# Shaping an antibody Fv against an NfeD-like domain

The starting design is an antibody Fv that sits mostly on loops of its target, an NfeD-like C-terminal domain-containing protein from Cyanophyceae.

Target: MSYSNCQGKAVVEREIRPEQKGRVRFRGSWWPARCDEEIIICSGEIVEVVGRCNITLVVQPLGKQQAQEP

Starting design: VH: QVQLVQSGGEVKKPGASVKVSCKASGYLSKHSAISWVRQAPGQGLEWMGWILVKDGSTKYAQKVQGRVSMTIDTHTSTANMELRSLRSDDTAVYYCAKSLYDPYEGGTFRGLNVWGQGTTVTVSS VL: DVVMTQSPLSLPVTLGQPASISCRSSQSLVDSNGNILLSWFQQRPGQSPRRLIYKVSNRSSGVPDRFSGSGSGTDFTLKISRVEAEDVGVYYCMQVLQTPWTFGGGTKVEIK

Numbering is sequential along each chain, and residues without a VH or VL label belong to the target. All structures and binding changes here are computed predictions, not observations.

In CDR-H3, VH Leu100 rests on Pro18 and the stretch from Glu38 to Ile40, while VH Arg110 forms salt bridges with Glu19 and Glu38. VH Asn113 and VL Arg51 also engage Glu38, and VL Tyr54 hydrogen-bonds to Glu19. CDR-H1 lies along Ile39, Ile40, Cys42, Glu45 and Pro61.

## 1. Tyrosine in place of VH Asn113

VH Asn113 lies against Glu38 and hydrogen-bonds to it. With tyrosine in its place, affinity is predicted to fall far below that of the starting design. No reliable bound structure emerges; the ring may be a poor substitute for a compact amide beside this carboxylate.

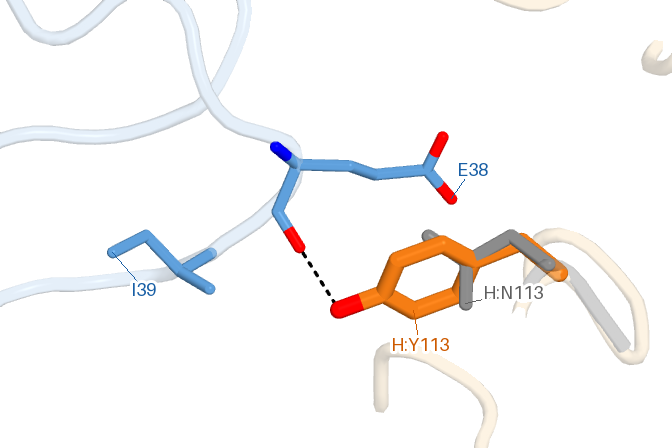
Tyrosine (orange) in place of VH Asn113 (gray), with the target's Glu38 and Ile39 (blue). The close-ups each come from a single predicted structure, whose polar contacts are dashed; the text counts only contacts that most of the models share.

## 2. Glutamine in place of VH Gly26

VH Gly26, in CDR-H1, only grazes Gly63 and Lys64. The glutamine candidate is predicted to bind more strongly than the starting design, and it becomes the best design so far.

The new side chain hydrogen-bonds to Glu37 and rests on Pro61, and the Fv shifts. Backbone hydrogen bonds now join VH Ser25 to Lys64 and VH Tyr27 to Leu62. That tyrosine settles against Leu62, giving up Ile39, Pro61 and its hydrogen bond to Glu45. The glutamine's contacts and the backbone pairing likely outweigh these losses.

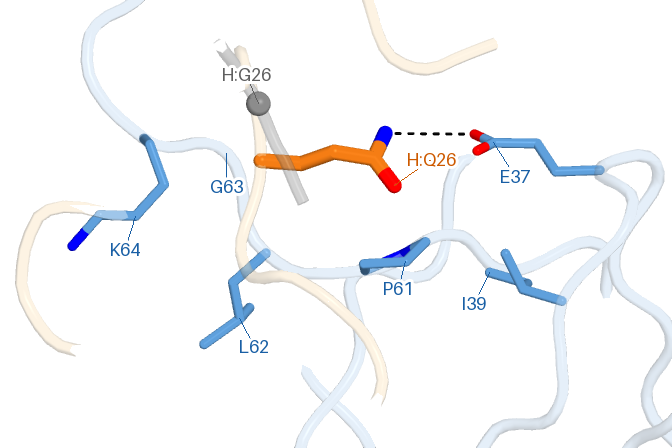
Glutamine in place of VH Gly26, with Glu37, Ile39 and Pro61 to Lys64.

## 3. Serine in place of VH Tyr27

VH Tyr27 pairs with the backbone of Leu62 and leans on Leu62 and Lys64. With serine here, the modelled interface is much less stable than in the best design so far. Serine merely brushes Pro61, Leu62 and Ala67, and the pairing with Leu62 disappears, although VH Asp102 gains a salt bridge to Arg17. A large ring probably helps hold the backbones together.

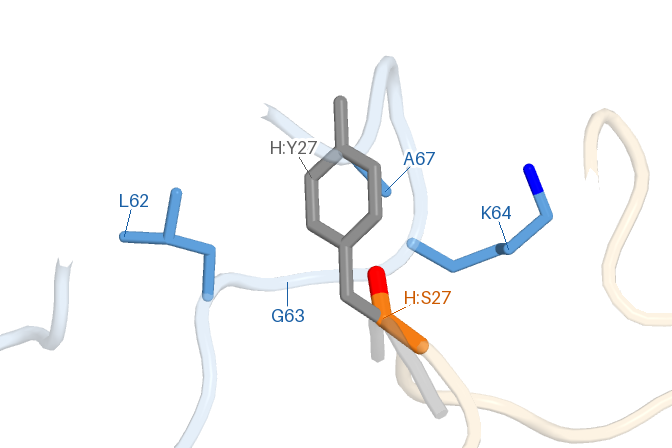
Serine in place of VH Tyr27, with Leu62, Gly63, Lys64 and Ala67.

## 4. Methionine in place of VH Leu100

VH Leu100 nestles among Pro18, Glu38, Ile39 and Ile40. The predicted effect of methionine on binding is unfavorable. It reaches the same residues, and the candidate even adds contact between VH Lys30 and Cys42 and a salt bridge from VH Asp102 to Arg17. The contacts do not explain the loss; the more flexible chain may cost more to hold still.

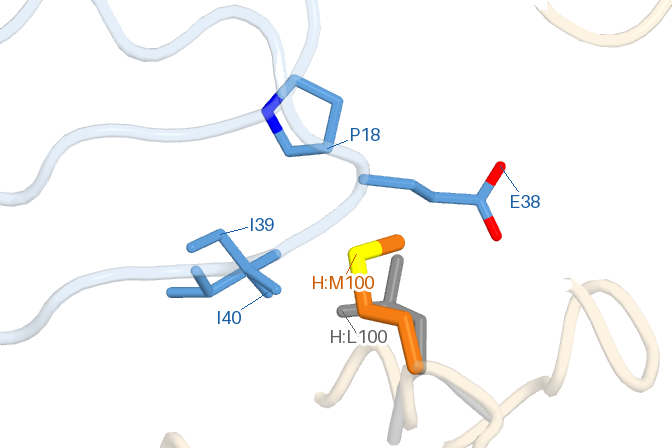
Methionine in place of VH Leu100, with Pro18 and Glu38 to Ile40.

## 5. Methionine in place of VL Tyr54

In the best design so far, the framework residue VL Tyr54 has only glancing contact with Glu19 and Glu38. If it becomes methionine, affinity is expected to drop sharply. The candidate cannot be placed on the target with confidence. Such light contacts do not account for this, and the ring may instead support neighboring Fv residues.

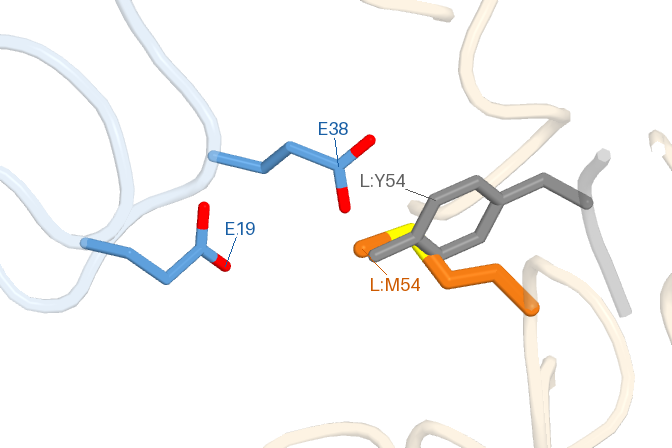
Methionine in place of VL Tyr54, with Glu19 and Glu38.

## 6. Leucine in place of VH Asn113

VH Asn113 now touches Glu38 without its original hydrogen bond. The leucine candidate shows weaker predicted binding than the best design so far. Leucine still meets Glu38, but Lys64 loses its contact with VH Tyr27 and its hydrogen bond to the backbone of VH His75. Since leucine and asparagine are similar in size, polarity may matter beside the acid.

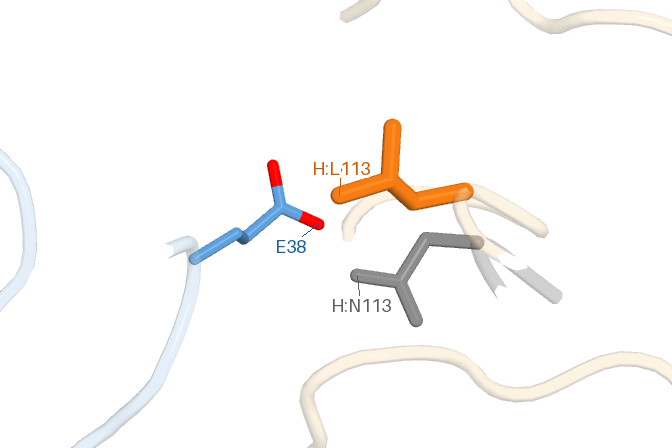
Leucine in place of VH Asn113, with Glu38.

## 7. Tryptophan in place of VH Tyr27

VH Tyr27 lies on Leu62 and Lys64, its backbone bonded to that of Leu62. With tryptophan, the modelled interface is plausibly about as stable as before, and tyrosine stays. Tryptophan preserves these contacts, though VH Tyr104 loses hold of Glu15. Set beside the serine result, this suggests that either aromatic ring supplies enough surface.

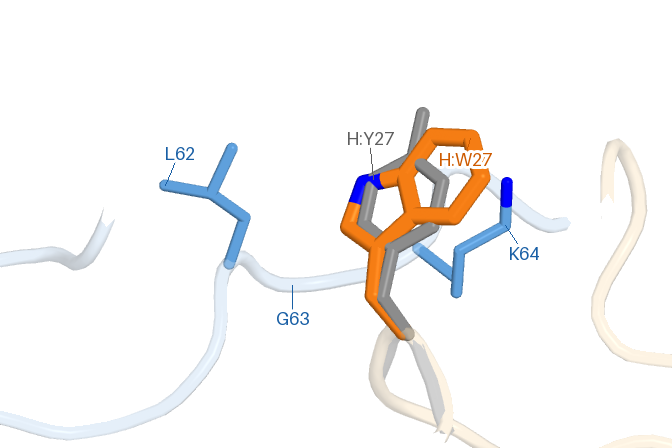
Tryptophan in place of VH Tyr27, with Leu62, Gly63 and Lys64.

## 8. Alanine in place of VH Asn113

Alanine trims the side chain that meets Glu38 to a methyl group. The prediction for binding is strongly unfavorable, and no dependable complex is obtained. Removing the amide probably takes away both packing and a polar neighbor for Glu38.

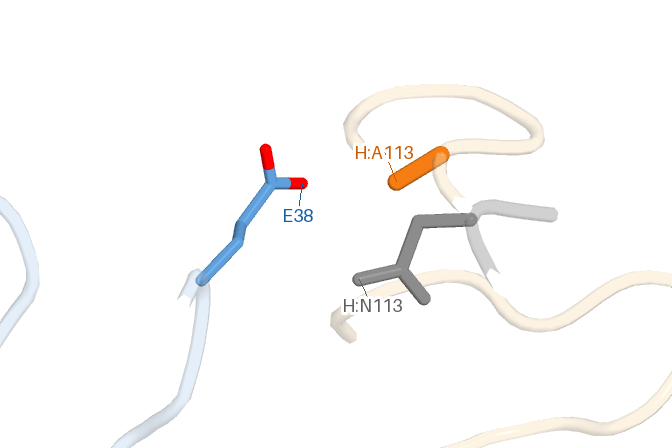
Alanine in place of VH Asn113, with Glu38.

## 9. Histidine in place of VH Leu100

VH Leu100 covers Pro18 and Glu38 to Ile40. With histidine there, affinity is expected to decrease greatly. How the candidate would sit is uncertain, but a flat, polar ring likely suits the proline and isoleucine surfaces poorly.

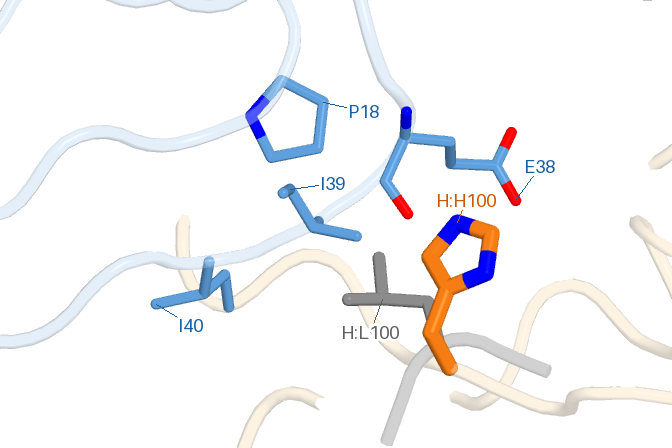
Histidine in place of VH Leu100, laid onto the earlier design's pose, with Pro18 and Glu38 to Ile40.

## 10. Threonine in place of VH Arg110

VH Arg110 presses against Pro18 and Glu38 and forms salt bridges with Glu19 and Glu38. The threonine candidate is predicted to bind far more weakly than the best design so far. It yields no trustworthy bound arrangement. Short and uncharged, threonine probably can neither span the glutamates nor offset their charge.

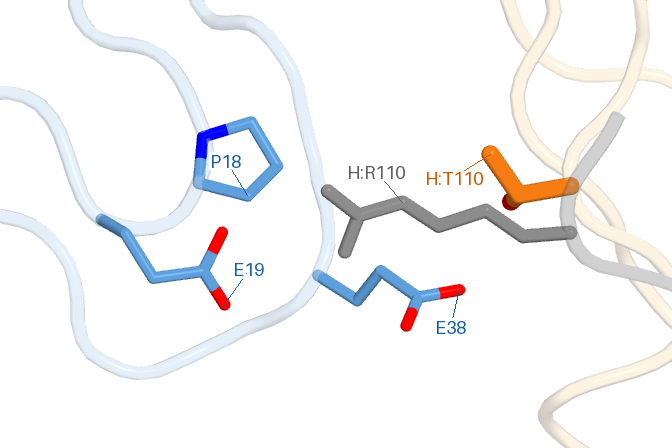
Threonine in place of VH Arg110, laid onto the earlier design's pose, with Pro18, Glu19 and Glu38.

## 11. Glutamine in place of VH Leu100

This change brings an amide to the spot where leucine meets Pro18, Glu38, Ile39 and Ile40. The interface is predicted to be much less stable, and its geometry is unresolved. As with histidine, the likely cost is burying a polar group against largely nonpolar surface.

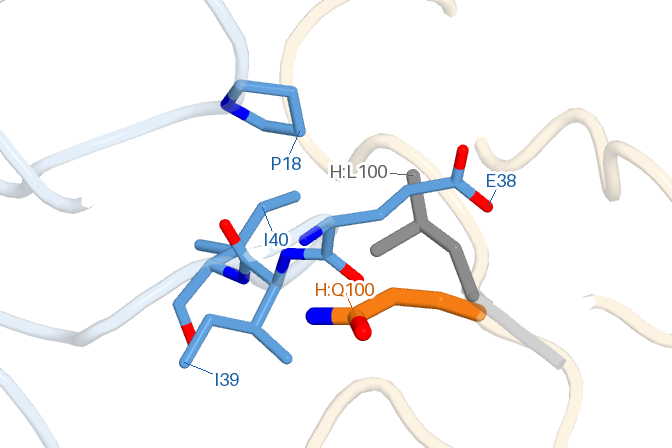
Glutamine in place of VH Leu100, laid onto the earlier design's pose, with Pro18 and Glu38 to Ile40.

## 12. Isoleucine in place of VH Leu100

Isoleucine moves the branch point of the side chain lying on Pro18 and Glu38 to Ile40. The computed effect on binding is unfavorable. Contact with Ile40 is lost, as is the hydrogen bond from VH Tyr104 to Glu15, while VH Asp102 gains a salt bridge to Arg17. The patch appears to select for shape as well as hydrophobicity.

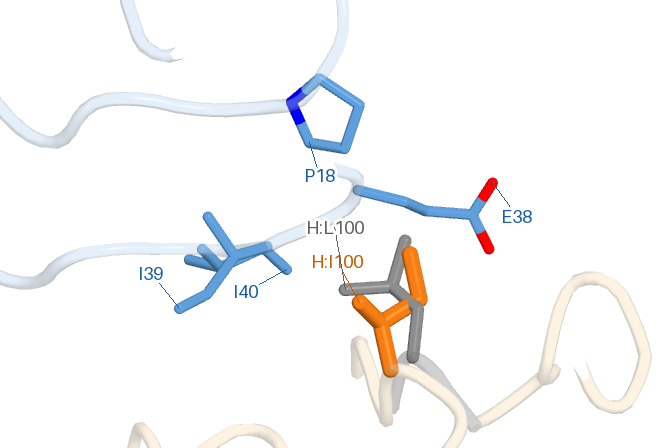
Isoleucine in place of VH Leu100, with Pro18 and Glu38 to Ile40.

## 13. Proline in place of VH Tyr27

VH Tyr27 contributes a backbone hydrogen bond with Leu62 and packing against Leu62 and Lys64. If proline replaces it, predicted affinity falls steeply. No convincing placement is found. Proline lacks both the aromatic ring and a backbone NH, and it restricts the loop, so packing and pairing may both suffer.

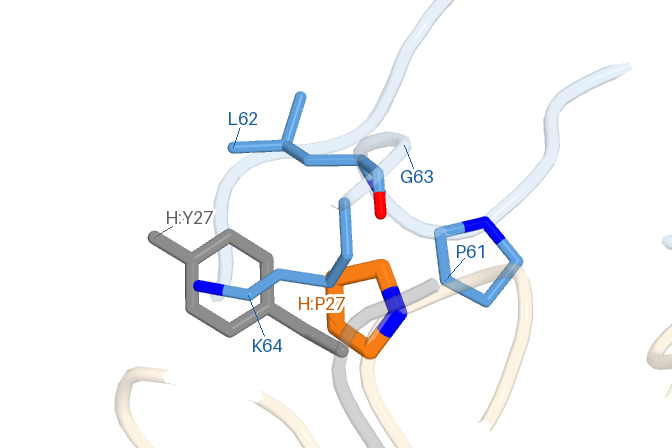
Proline in place of VH Tyr27, laid onto the earlier design's pose, with Pro61 to Lys64.

## 14. Glutamate in place of VH Asp102

VH Asp102, in CDR-H3, sits against Ile40. The glutamate candidate is expected to bind more strongly than the best design so far, and the change is kept alongside VH Gln26. Glutamate only skims Ile40, and VH Tyr104 loses its hydrogen bond and packing with Glu15. These contacts leave the gain unexplained, though the longer chain may carry its charge away from the nonpolar isoleucine.

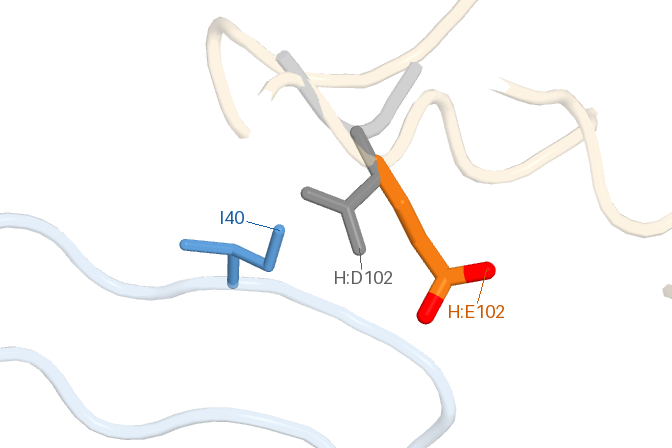
Glutamate in place of VH Asp102, with Ile40.

## 15. Isoleucine in place of VH Asn113

VH Asn113 still rests on Glu38. With isoleucine, the modelled interface is far less stable than in the best design so far. Isoleucine keeps that contact, but VH Leu100 loses its own with Glu38. Besides lacking the amide, a residue that branches next to the backbone may disturb CDR-H3.

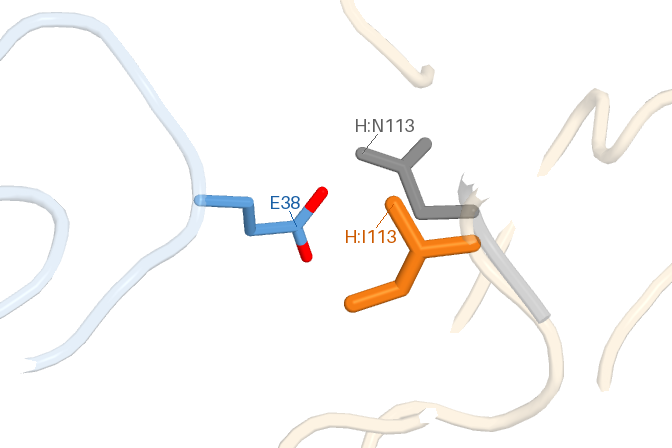
Isoleucine in place of VH Asn113, with Glu38.

## 16. Tryptophan in place of VH Asn113

Tryptophan puts a large ring where asparagine touches Glu38. The predicted effect on binding is unfavorable. The ring reaches Glu37 as well as Glu38, and the backbone of VH Val2 gains a hydrogen bond to Glu37. These additions may partly repay the loss of the amide. Bulk alone is an unlikely explanation, since smaller replacements also fare poorly.

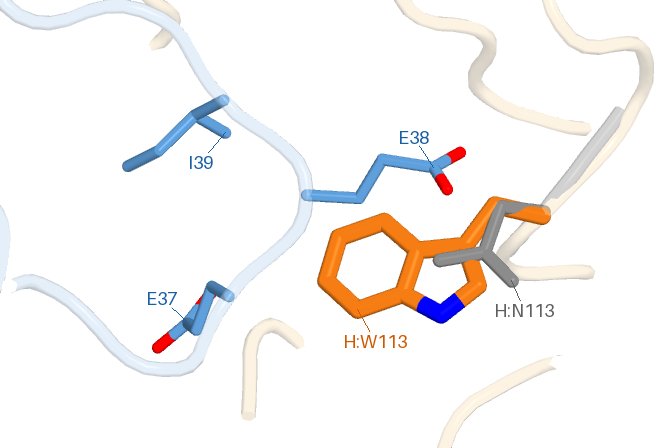
Tryptophan in place of VH Asn113, with Glu37, Glu38 and Ile39.

## 17. Tyrosine in place of VH Leu100

VH Leu100 remains seated on Pro18, Glu38, Ile39 and Ile40. With tyrosine in its place, affinity is expected to decline severely. The bound structure is too uncertain to interpret, but a long, rigid ring with a polar tip likely cannot fit where leucine does.

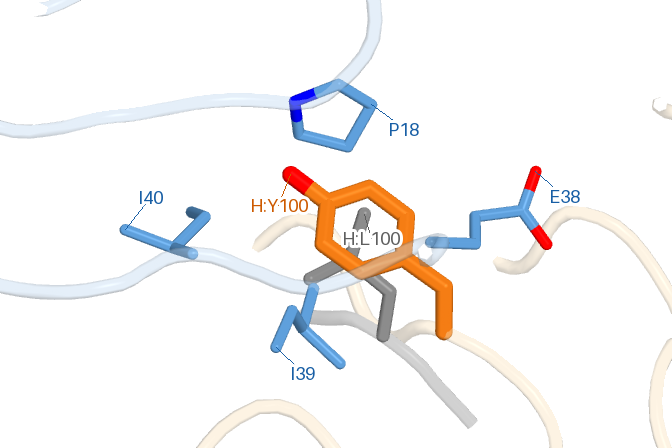
Tyrosine in place of VH Leu100, with Pro18 and Glu38 to Ile40.

## 18. Glycine in place of VH Ser29

VH Ser29, in CDR-H1, hydrogen-bonds to the backbone of Ile40. The glycine candidate shows stronger predicted binding than the best design so far, and the change is kept.

Glycine gives up that bond and has only faint contact with Ile39 and Ile40. However, VH Tyr27 now lies against Glu45 and hydrogen-bonds to it, and VH Lys98 bonds to the backbone of Glu38. Glycine's small size and backbone freedom may let the loops settle more favorably.

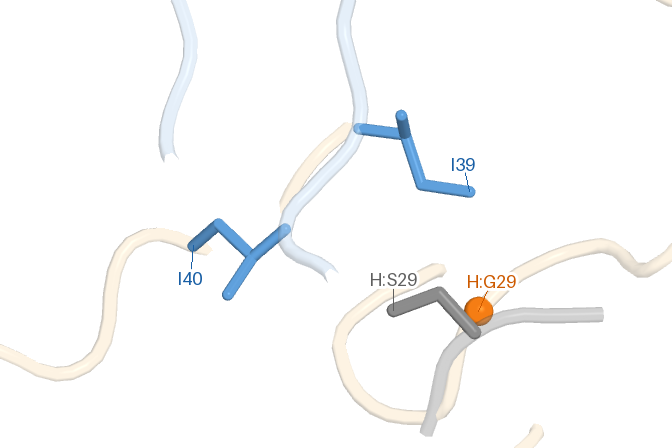
Glycine in place of VH Ser29, with Ile39 and Ile40.

## The resulting design

The best design overall has glutamine in place of VH Gly26, glycine in place of VH Ser29 and glutamate in place of VH Asp102. It is predicted to bind far better than the starting design, and its interface is modelled with confidence.

Final design: VH: QVQLVQSGGEVKKPGASVKVSCKASQYLGKHSAISWVRQAPGQGLEWMGWILVKDGSTKYAQKVQGRVSMTIDTHTSTANMELRSLRSDDTAVYYCAKSLYEPYEGGTFRGLNVWGQGTTVTVSS VL: DVVMTQSPLSLPVTLGQPASISCRSSQSLVDSNGNILLSWFQQRPGQSPRRLIYKVSNRSSGVPDRFSGSGSGTDFTLKISRVEAEDVGVYYCMQVLQTPWTFGGGTKVEIK

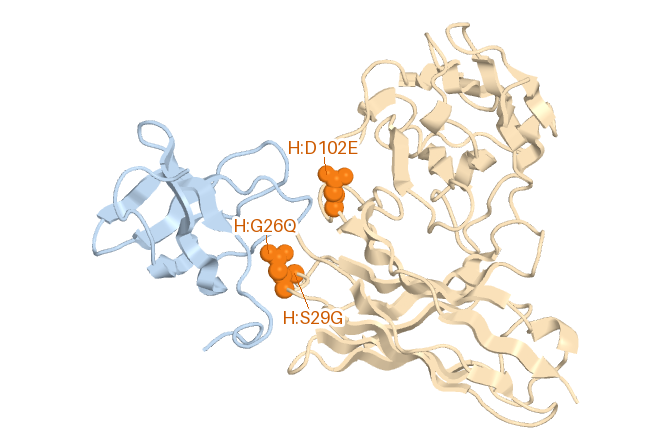
The final complex, with the target pale blue, the Fv pale orange and the side chains that differ from the start as orange spheres.

## What this target wants from a binder

The predictions favor a core built around Pro18, Glu19 and Glu38 to Ile40. Leucine suits VH position 100 best among the residues tried: other aliphatic side chains lose ground, and polar or aromatic ones lose much more. The glutamates appear to want long, positive side chains, supplied by VH Arg110 and supported by VL Arg51, which is not varied. Asparagine at VH position 113 outperforms every replacement tried, and VL Tyr54 is worth keeping despite its light contact.

In CDR-H1, the predictions favor backbone pairing with Leu62 and Lys64, along with glutamine at VH position 26 to reach Glu37, an aromatic ring at VH position 27 and glycine at VH position 29. Near Ile40, they prefer glutamate to aspartate at VH position 102. They argue against serine or proline at VH position 27, against a short, neutral residue at VH position 110, and against trading the well-fitting VH Leu100 or VH Asn113 for extra contacts.